User: This target, a bacterial cytoplasmic protein, has a loop aspartate right beside a hydrophobic patch. How does the starting nanobody meet it?

Target: MQQDARAAHRFSAHNRKYLQNDALCGCFHCLAIFSPGEITEWVDQGDTALCPYCGIDSVIGEGSGFPIARSFLKRMRQEWF

Starting nanobody: QVQLQESGGGLVQPGGSLRLSCAASGDTSSIKALGWYRQSPGKQRELVATIYSSGSRRHVYSVKGRFTISRENAKNAWYLQMNSLKPEDTGVYYCHARFWDGGPSWGQGTQVTVSS

Computed backbone of the complex, before any changes:
Amino acid sequence: MQQDARAAHRFSAHNRKYLQNDALCGCFHCLAIFSPGEITEWVDQGDTALCPYCGIDSVIGEGSGFPIARSFLKRMRQEWF
Amino acid sequence: QVQLQESGGGLVQPGGSLRLSCAASGDTSSIKALGWYRQSPGKQRELVATIYSSGSRRHVYSVKGRFTISRENAKNAWYLQMNSLKPEDTGVYYCHARFWDGGPSWGQGTQVTVSS
């Protein structure tokens, strides 16, 4: 499970192409869970999502294959923040 | 094993300015982003500003227009310029580094007190 939280991190960068097809994503900084359609700001020349609630590049989508649940996002926060 | 050290905190009157500095030592090649967080009395630590390796910068709404994060690559140093300080800006300020390949580093904190 801690290895899963480490493995999920790569899906938080350059993730526009993945998020386009997802119904659900979450932020592992503020733990918000939301629709990718709420994302309004991007970095890395438009390729990496910023969380619409806290502004951090810490968004992963369900297309990553990891659970978009508060408990998993909290484990990621503990690992990366 | 990156170590972070803040400096520049202190006591200042409302409307005043301070410049916080963060110096990194150790292997800085995997730094993804730097942030400044603050913790006011009785509150949780909160994000203030971040600067990414690309140079992109973000500031939280409450400090936008007053605080500016910046980076000096030649010195492995990062700064938070704080202008138009208000009593609600009082707290302990921490620099924070995120890495591509490991857990974060935190500084020890520097006190900022905005008081008449």

Reply: All the structures and binding outcomes here come from a model, and none has been measured. Numbering runs sequentially along each chain rather than following an antibody scheme.

That aspartate is target Asp57, which forms salt bridges with the binder's Lys32 in CDR1 and Arg98 in CDR3. Next door, target Ile56 lies against binder Leu47 and Thr50. In CDR2, Tyr52 covers target Val43, Leu50 and Asp57 and hydrogen-bonds to the backbone of Gly55, while binder Arg58 pairs with target Glu41. Framework Tyr37 hydrogen-bonds to target His29. In CDR3, His96 and Arg98 rest on target Phe81, Trp100 on target Ala13, and Pro104 on target Trp80.

User: What happens with asparagine in place of the binder's Phe99, in CDR3?

Reply: Predicted affinity is about the same, so the starting design remains the parent, the best design so far and the basis for each mutant. Phe99 only grazes target His9, and asparagine grazes His9 and Trp80, while binder Pro104 gains contact with target Glu79. The ring seems to contribute little directly.

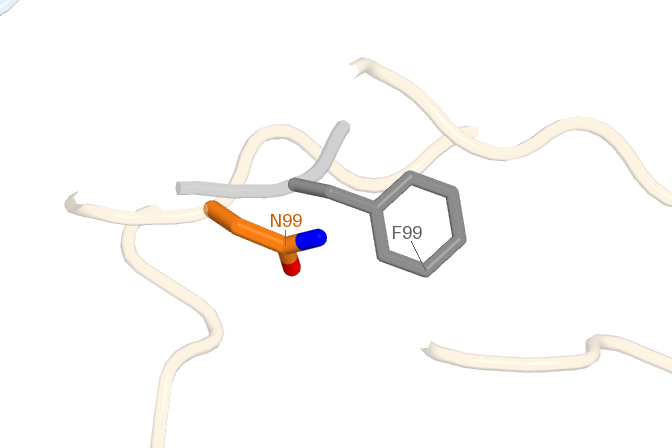
Asparagine (orange) in place of Phe99 (gray), with no target residue, otherwise shown in blue, near enough to draw. Here and below, any dashes link polar atoms that lie close in one sampled model; only those that persist from model to model count as bonds in the text.

User: And phenylalanine in place of Ser56, in CDR2?

Reply: This mutant is predicted to bind worse. The serine brushes target Val43, but with phenylalanine the nanobody cannot be placed reliably. A bulky ring may fit this edge of the site poorly, though there are no dependable new contacts to confirm that.

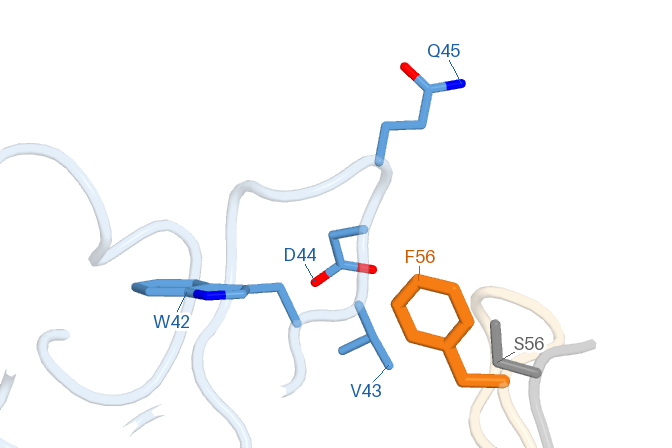
Phenylalanine in place of Ser56, overlaid on the parent's pose, with target Trp42, Val43, Asp44 and Gln45.

User: What about isoleucine in place of Pro104, in CDR3?

Reply: The modelled interface deteriorates. Proline lies against target Trp80, whereas the mutant's position is uncertain. Proline rings stack well on aromatic faces and restrict the backbone, and isoleucine may reproduce neither effect despite being hydrophobic.

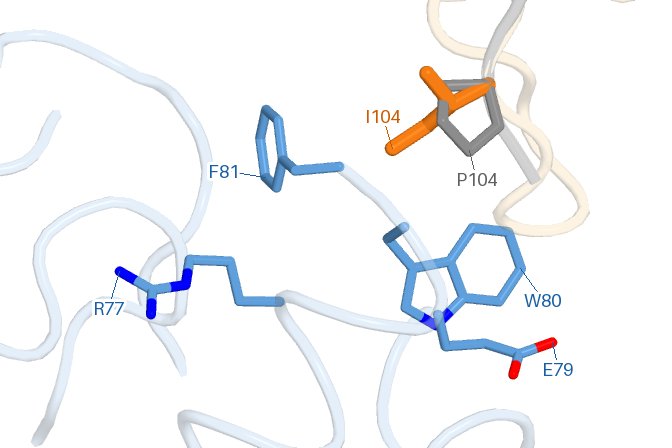
Isoleucine in place of Pro104, overlaid on the parent's pose, with target Arg77, Glu79, Trp80 and Phe81.

User: How does arginine in place of Ser54, in CDR2, fare?

Reply: It is predicted to bind much like the parent and is not kept. Both side chains only skim target Asp44. Arginine could in principle pair with that carboxylate, but no salt bridge appears: a nearby opposite charge does not guarantee one.

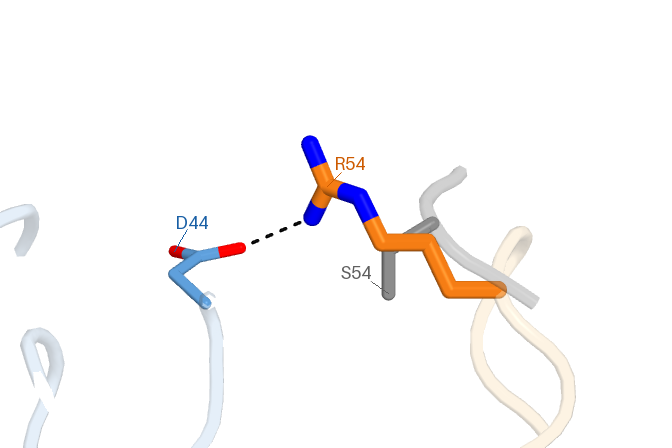
Arginine in place of Ser54, with target Asp44.

User: What does threonine in place of Pro104 do?

Reply: It is expected to hurt. Where proline sits on target Trp80, this mutant yields no trustworthy arrangement. A small polar residue and a larger hydrophobic one both fall short, which suggests that proline's ring or rigidity is what counts.

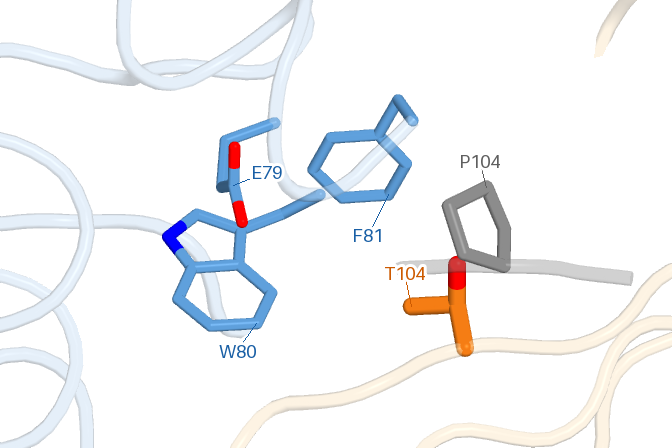
Threonine in place of Pro104, with target Glu79, Trp80 and Phe81.

User: And tyrosine in place of Asp101, in CDR3?

Reply: The modelled interface holds level, and the parent stays. Aspartate has no consistent target partner, and tyrosine just reaches target Trp80. So glancing an encounter between rings probably buries too little surface to matter.

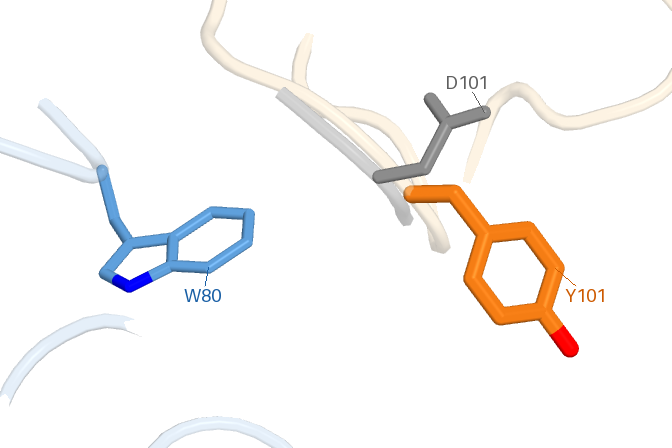
Tyrosine in place of Asp101, with target Trp80.

User: What comes of asparagine in place of Arg98?

Reply: Predicted affinity falls sharply. Arginine makes a salt bridge with target Asp57 and leans on Phe81, and the mutant has no dependable binding mode. Asparagine is neutral and much shorter, so it probably supplies neither the charge pair nor the packing.

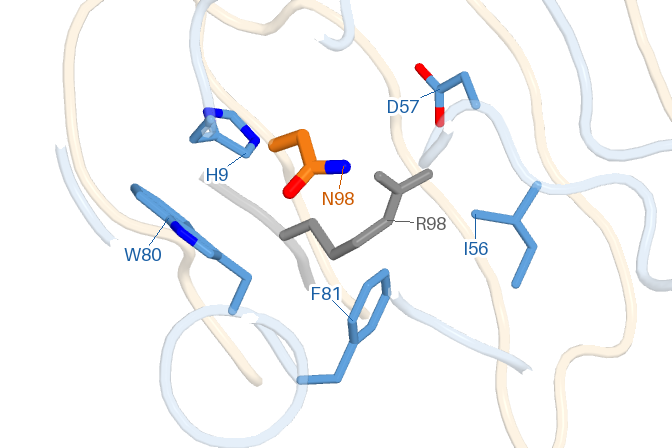
Asparagine in place of Arg98, with target His9, Ile56, Asp57, Trp80 and Phe81.

User: How about aspartate in place of Ser56?

Reply: Predicted affinity rises greatly, and this mutant becomes the parent. Aspartate makes the same faint contact with target Val43 as serine, so the contacts do not explain the gain. Nor is charge an obvious reason, since target Glu41 and Asp44 make this region acidic. An effect on the shape of CDR2 is conceivable, as aspartate often suits turns.

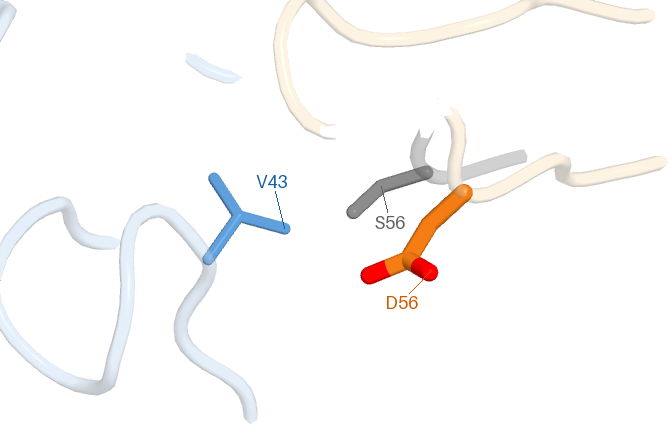
Aspartate in place of Ser56, with target Val43.

User: On that parent, what does alanine in place of Ser54 do?

Reply: The mutant is predicted to bind far worse. Serine lightly touches target Val43 and Asp44, while with alanine the complex cannot be modelled with confidence. Alanine removes only a hydroxyl, which arginine also lacks without penalty in the earlier parent, so the cause is unclear.

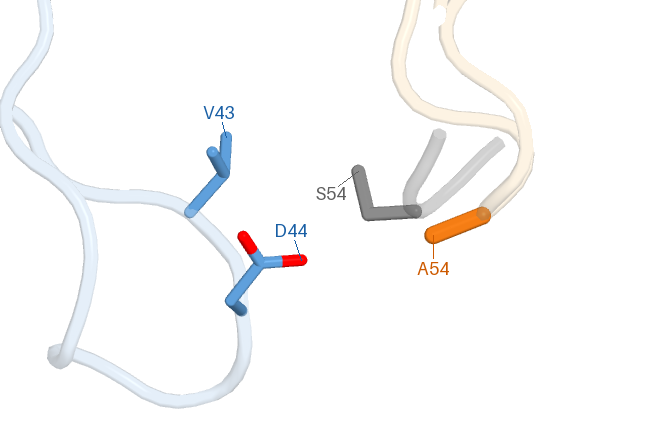
Alanine in place of Ser54, overlaid on the parent's pose, with target Val43 and Asp44.

User: And serine in place of Phe99?

Reply: The modelled interface deteriorates. In this parent Phe99 grazes target His9 and Trp80, and serine grazes only His9. Elsewhere, binder His96 gains a hydrogen bond to the target's Trp80 backbone, and binder Arg98 adds one to His9 along with packing on Trp80. However, binder Lys32 and Tyr37 lose their hydrogen bonds to target Ser12 and His29 respectively, and Pro104 leaves target Phe81. Since asparagine is tolerated earlier, this rearrangement may matter more than the missing ring.

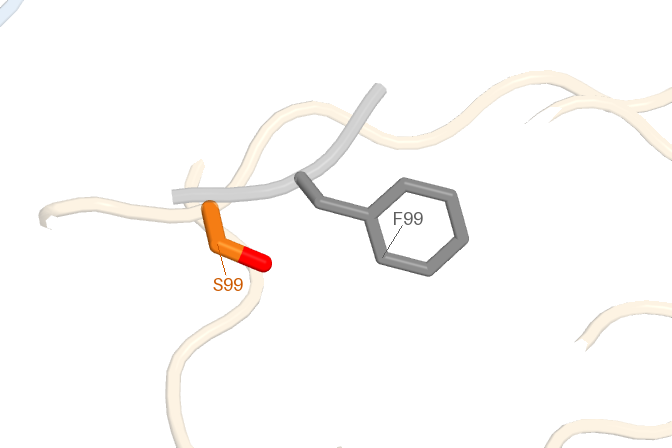
Serine in place of Phe99, with no target residue near enough to draw.

User: What about alanine in place of Gly102, in CDR3?

Reply: This mutation is expected to help, and it joins Asp56 in the parent. Both residues sit at the fringe of target Arg6 and Trp80, so no new contact accounts for it. Alanine allows fewer backbone conformations than glycine and may steady the loop.

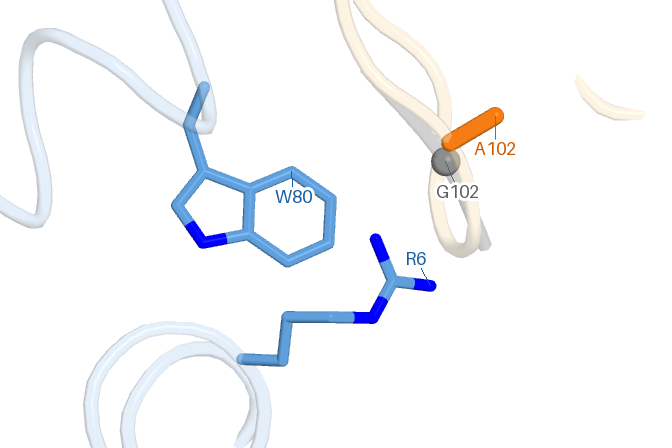
Alanine in place of Gly102, with target Arg6 and Trp80.

User: How does arginine in place of Lys32, in CDR1, compare?

Reply: It is predicted to bind better and is carried forward. In the current parent, Lys32 hydrogen-bonds to target His9 but lacks its original salt bridge. Arginine keeps the His9 bond, pairs with target Asp57, packs against and hydrogen-bonds to Ser12, and also bonds to the backbones of both Ser12 and Asp57. Its broad guanidinium group offers donors in several directions, which probably lets it link the target's helix and loop at once.

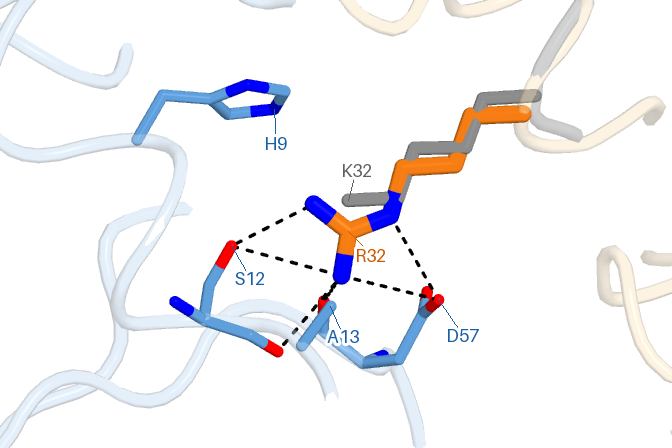
Arginine in place of Lys32, with target His9, Ser12, Ala13 and Asp57.

User: What happens with isoleucine in place of Arg98?

Reply: The modelled interface deteriorates badly. The parent's arginine engages target Asp57 and Phe81, but no reliable placement emerges for the mutant. Isoleucine might suit a phenyl ring, yet it cannot pair with a carboxylate, and binder Arg32 apparently does not compensate.

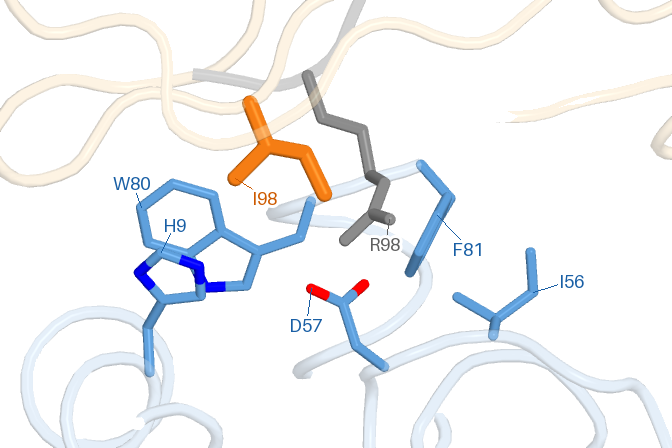
Isoleucine in place of Arg98, with target His9, Ile56, Asp57, Trp80 and Phe81.

User: And phenylalanine in place of Tyr52, in CDR2?

Reply: Predicted affinity hardly moves, so tyrosine stays. Phenylalanine loses the hydrogen bond to the target's Gly55 backbone, still covers Val43, Leu50 and Asp57, and adds Ile56. Either the ring does most of the work or the extra packing offsets the missing hydroxyl.

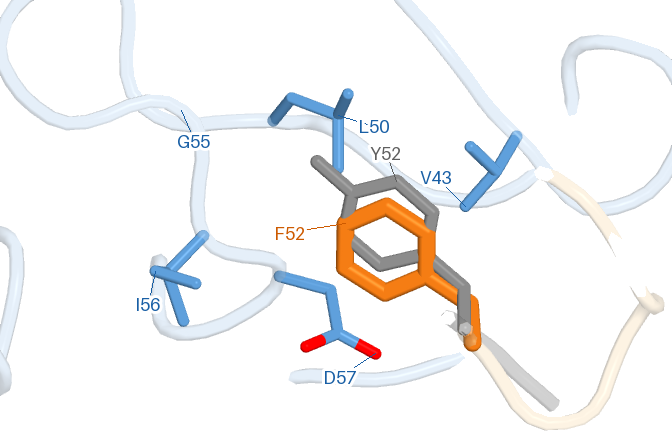
Phenylalanine in place of Tyr52, with target Val43, Leu50, Gly55, Ile56 and Asp57.

User: What does histidine in place of the binder's Asp56 do?

Reply: It is expected to hurt a great deal. Aspartate now rests against target Val43, as does histidine. However, binder Tyr52 loses its own contact with Val43, while binder Leu47 gains one with target His29. The larger side chain may disturb how CDR2 sits, which would also fit the result for phenylalanine at position 56.

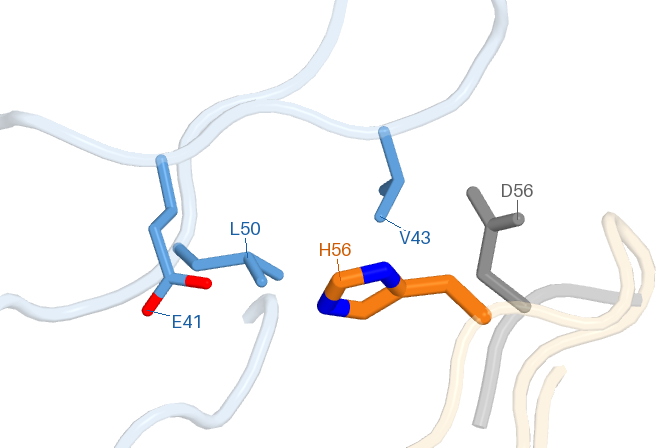
Histidine in place of Asp56, with target Glu41, Val43 and Leu50.

User: How about threonine in place of Arg98?

Reply: Predicted affinity falls steeply. The salt bridge to target Asp57 and the packing on Phe81 give way to an uncertain complex. Like asparagine and isoleucine, threonine is short and uncharged, so reach, positive charge or both seem necessary.

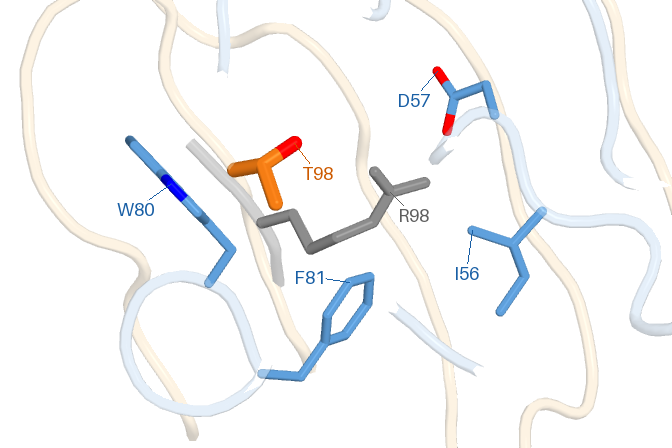
Threonine in place of Arg98, with target Ile56, Asp57, Trp80 and Phe81.

User: And threonine in place of Ser54?

Reply: This mutant is predicted to bind worse. Serine lies against target Asp44 in this parent, and threonine does too, while binder Arg58 shifts its packing from target Gly55 to Leu50. The added methyl may nudge the loop, but bulk alone cannot explain this position, given the arginine and alanine results.

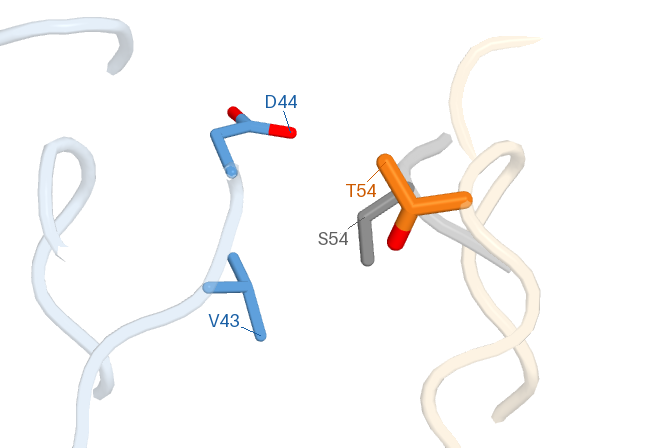
Threonine in place of Ser54, with target Val43 and Asp44.

User: What about glycine in place of Ser54?

Reply: It is expected to make little difference, and serine is retained. Contact with target Asp44 becomes marginal, and binder Thr50 comes away from target Ile56. Serine's side chain thus looks dispensable, which leaves the large penalty for alanine unexplained.

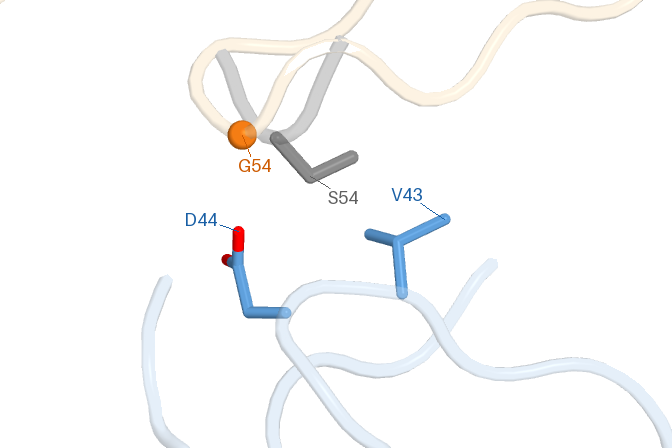
Glycine in place of Ser54, with target Val43 and Asp44.

User: Which design comes out best overall?

Reply: The one with arginine in place of Lys32, aspartate in place of Ser56 and alanine in place of Gly102. It is predicted to bind far better than the start, and its interface is modelled with confidence.

Final nanobody: QVQLQESGGGLVQPGGSLRLSCAASGDTSSIRALGWYRQSPGKQRELVATIYSSGDRRHVYSVKGRFTISRENAKNAWYLQMNSLKPEDTGVYYCHARFWDAGPSWGQGTQVTVSS

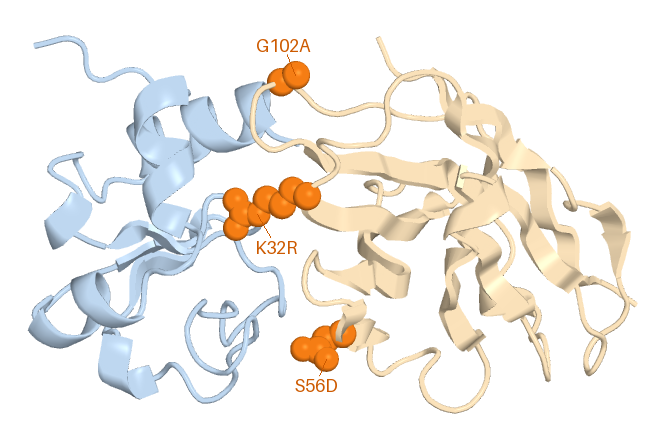
The whole final complex, with the target pale blue, the binder pale orange and the side chains of Arg32, Asp56 and Ala102 as orange spheres.

User: So what does this target want from a binder?

Reply: The predictions favor arginines at binder positions 32 and 98, both paired with target Asp57. The first also hydrogen-bonds to target His9 and Ser12, and the second leans on Phe81. They favor proline at 104 against target Trp80 and Phe81, alanine over glycine at 102, and aspartate at 56 beside target Val43, although contacts explain neither of the latter two. At 52, either tyrosine or phenylalanine can cover target Val43 and Leu50.

Binder Leu47 and Thr50 on target Ile56, Tyr37 on target His29 and Arg58 on target Glu41 also support the modelled interface, but no mutant tests them.

The predictions argue against short neutral residues at 98, bulky rings at 56, isoleucine or threonine at 104, serine at 99, and alanine or threonine at 54, where serine or glycine serves.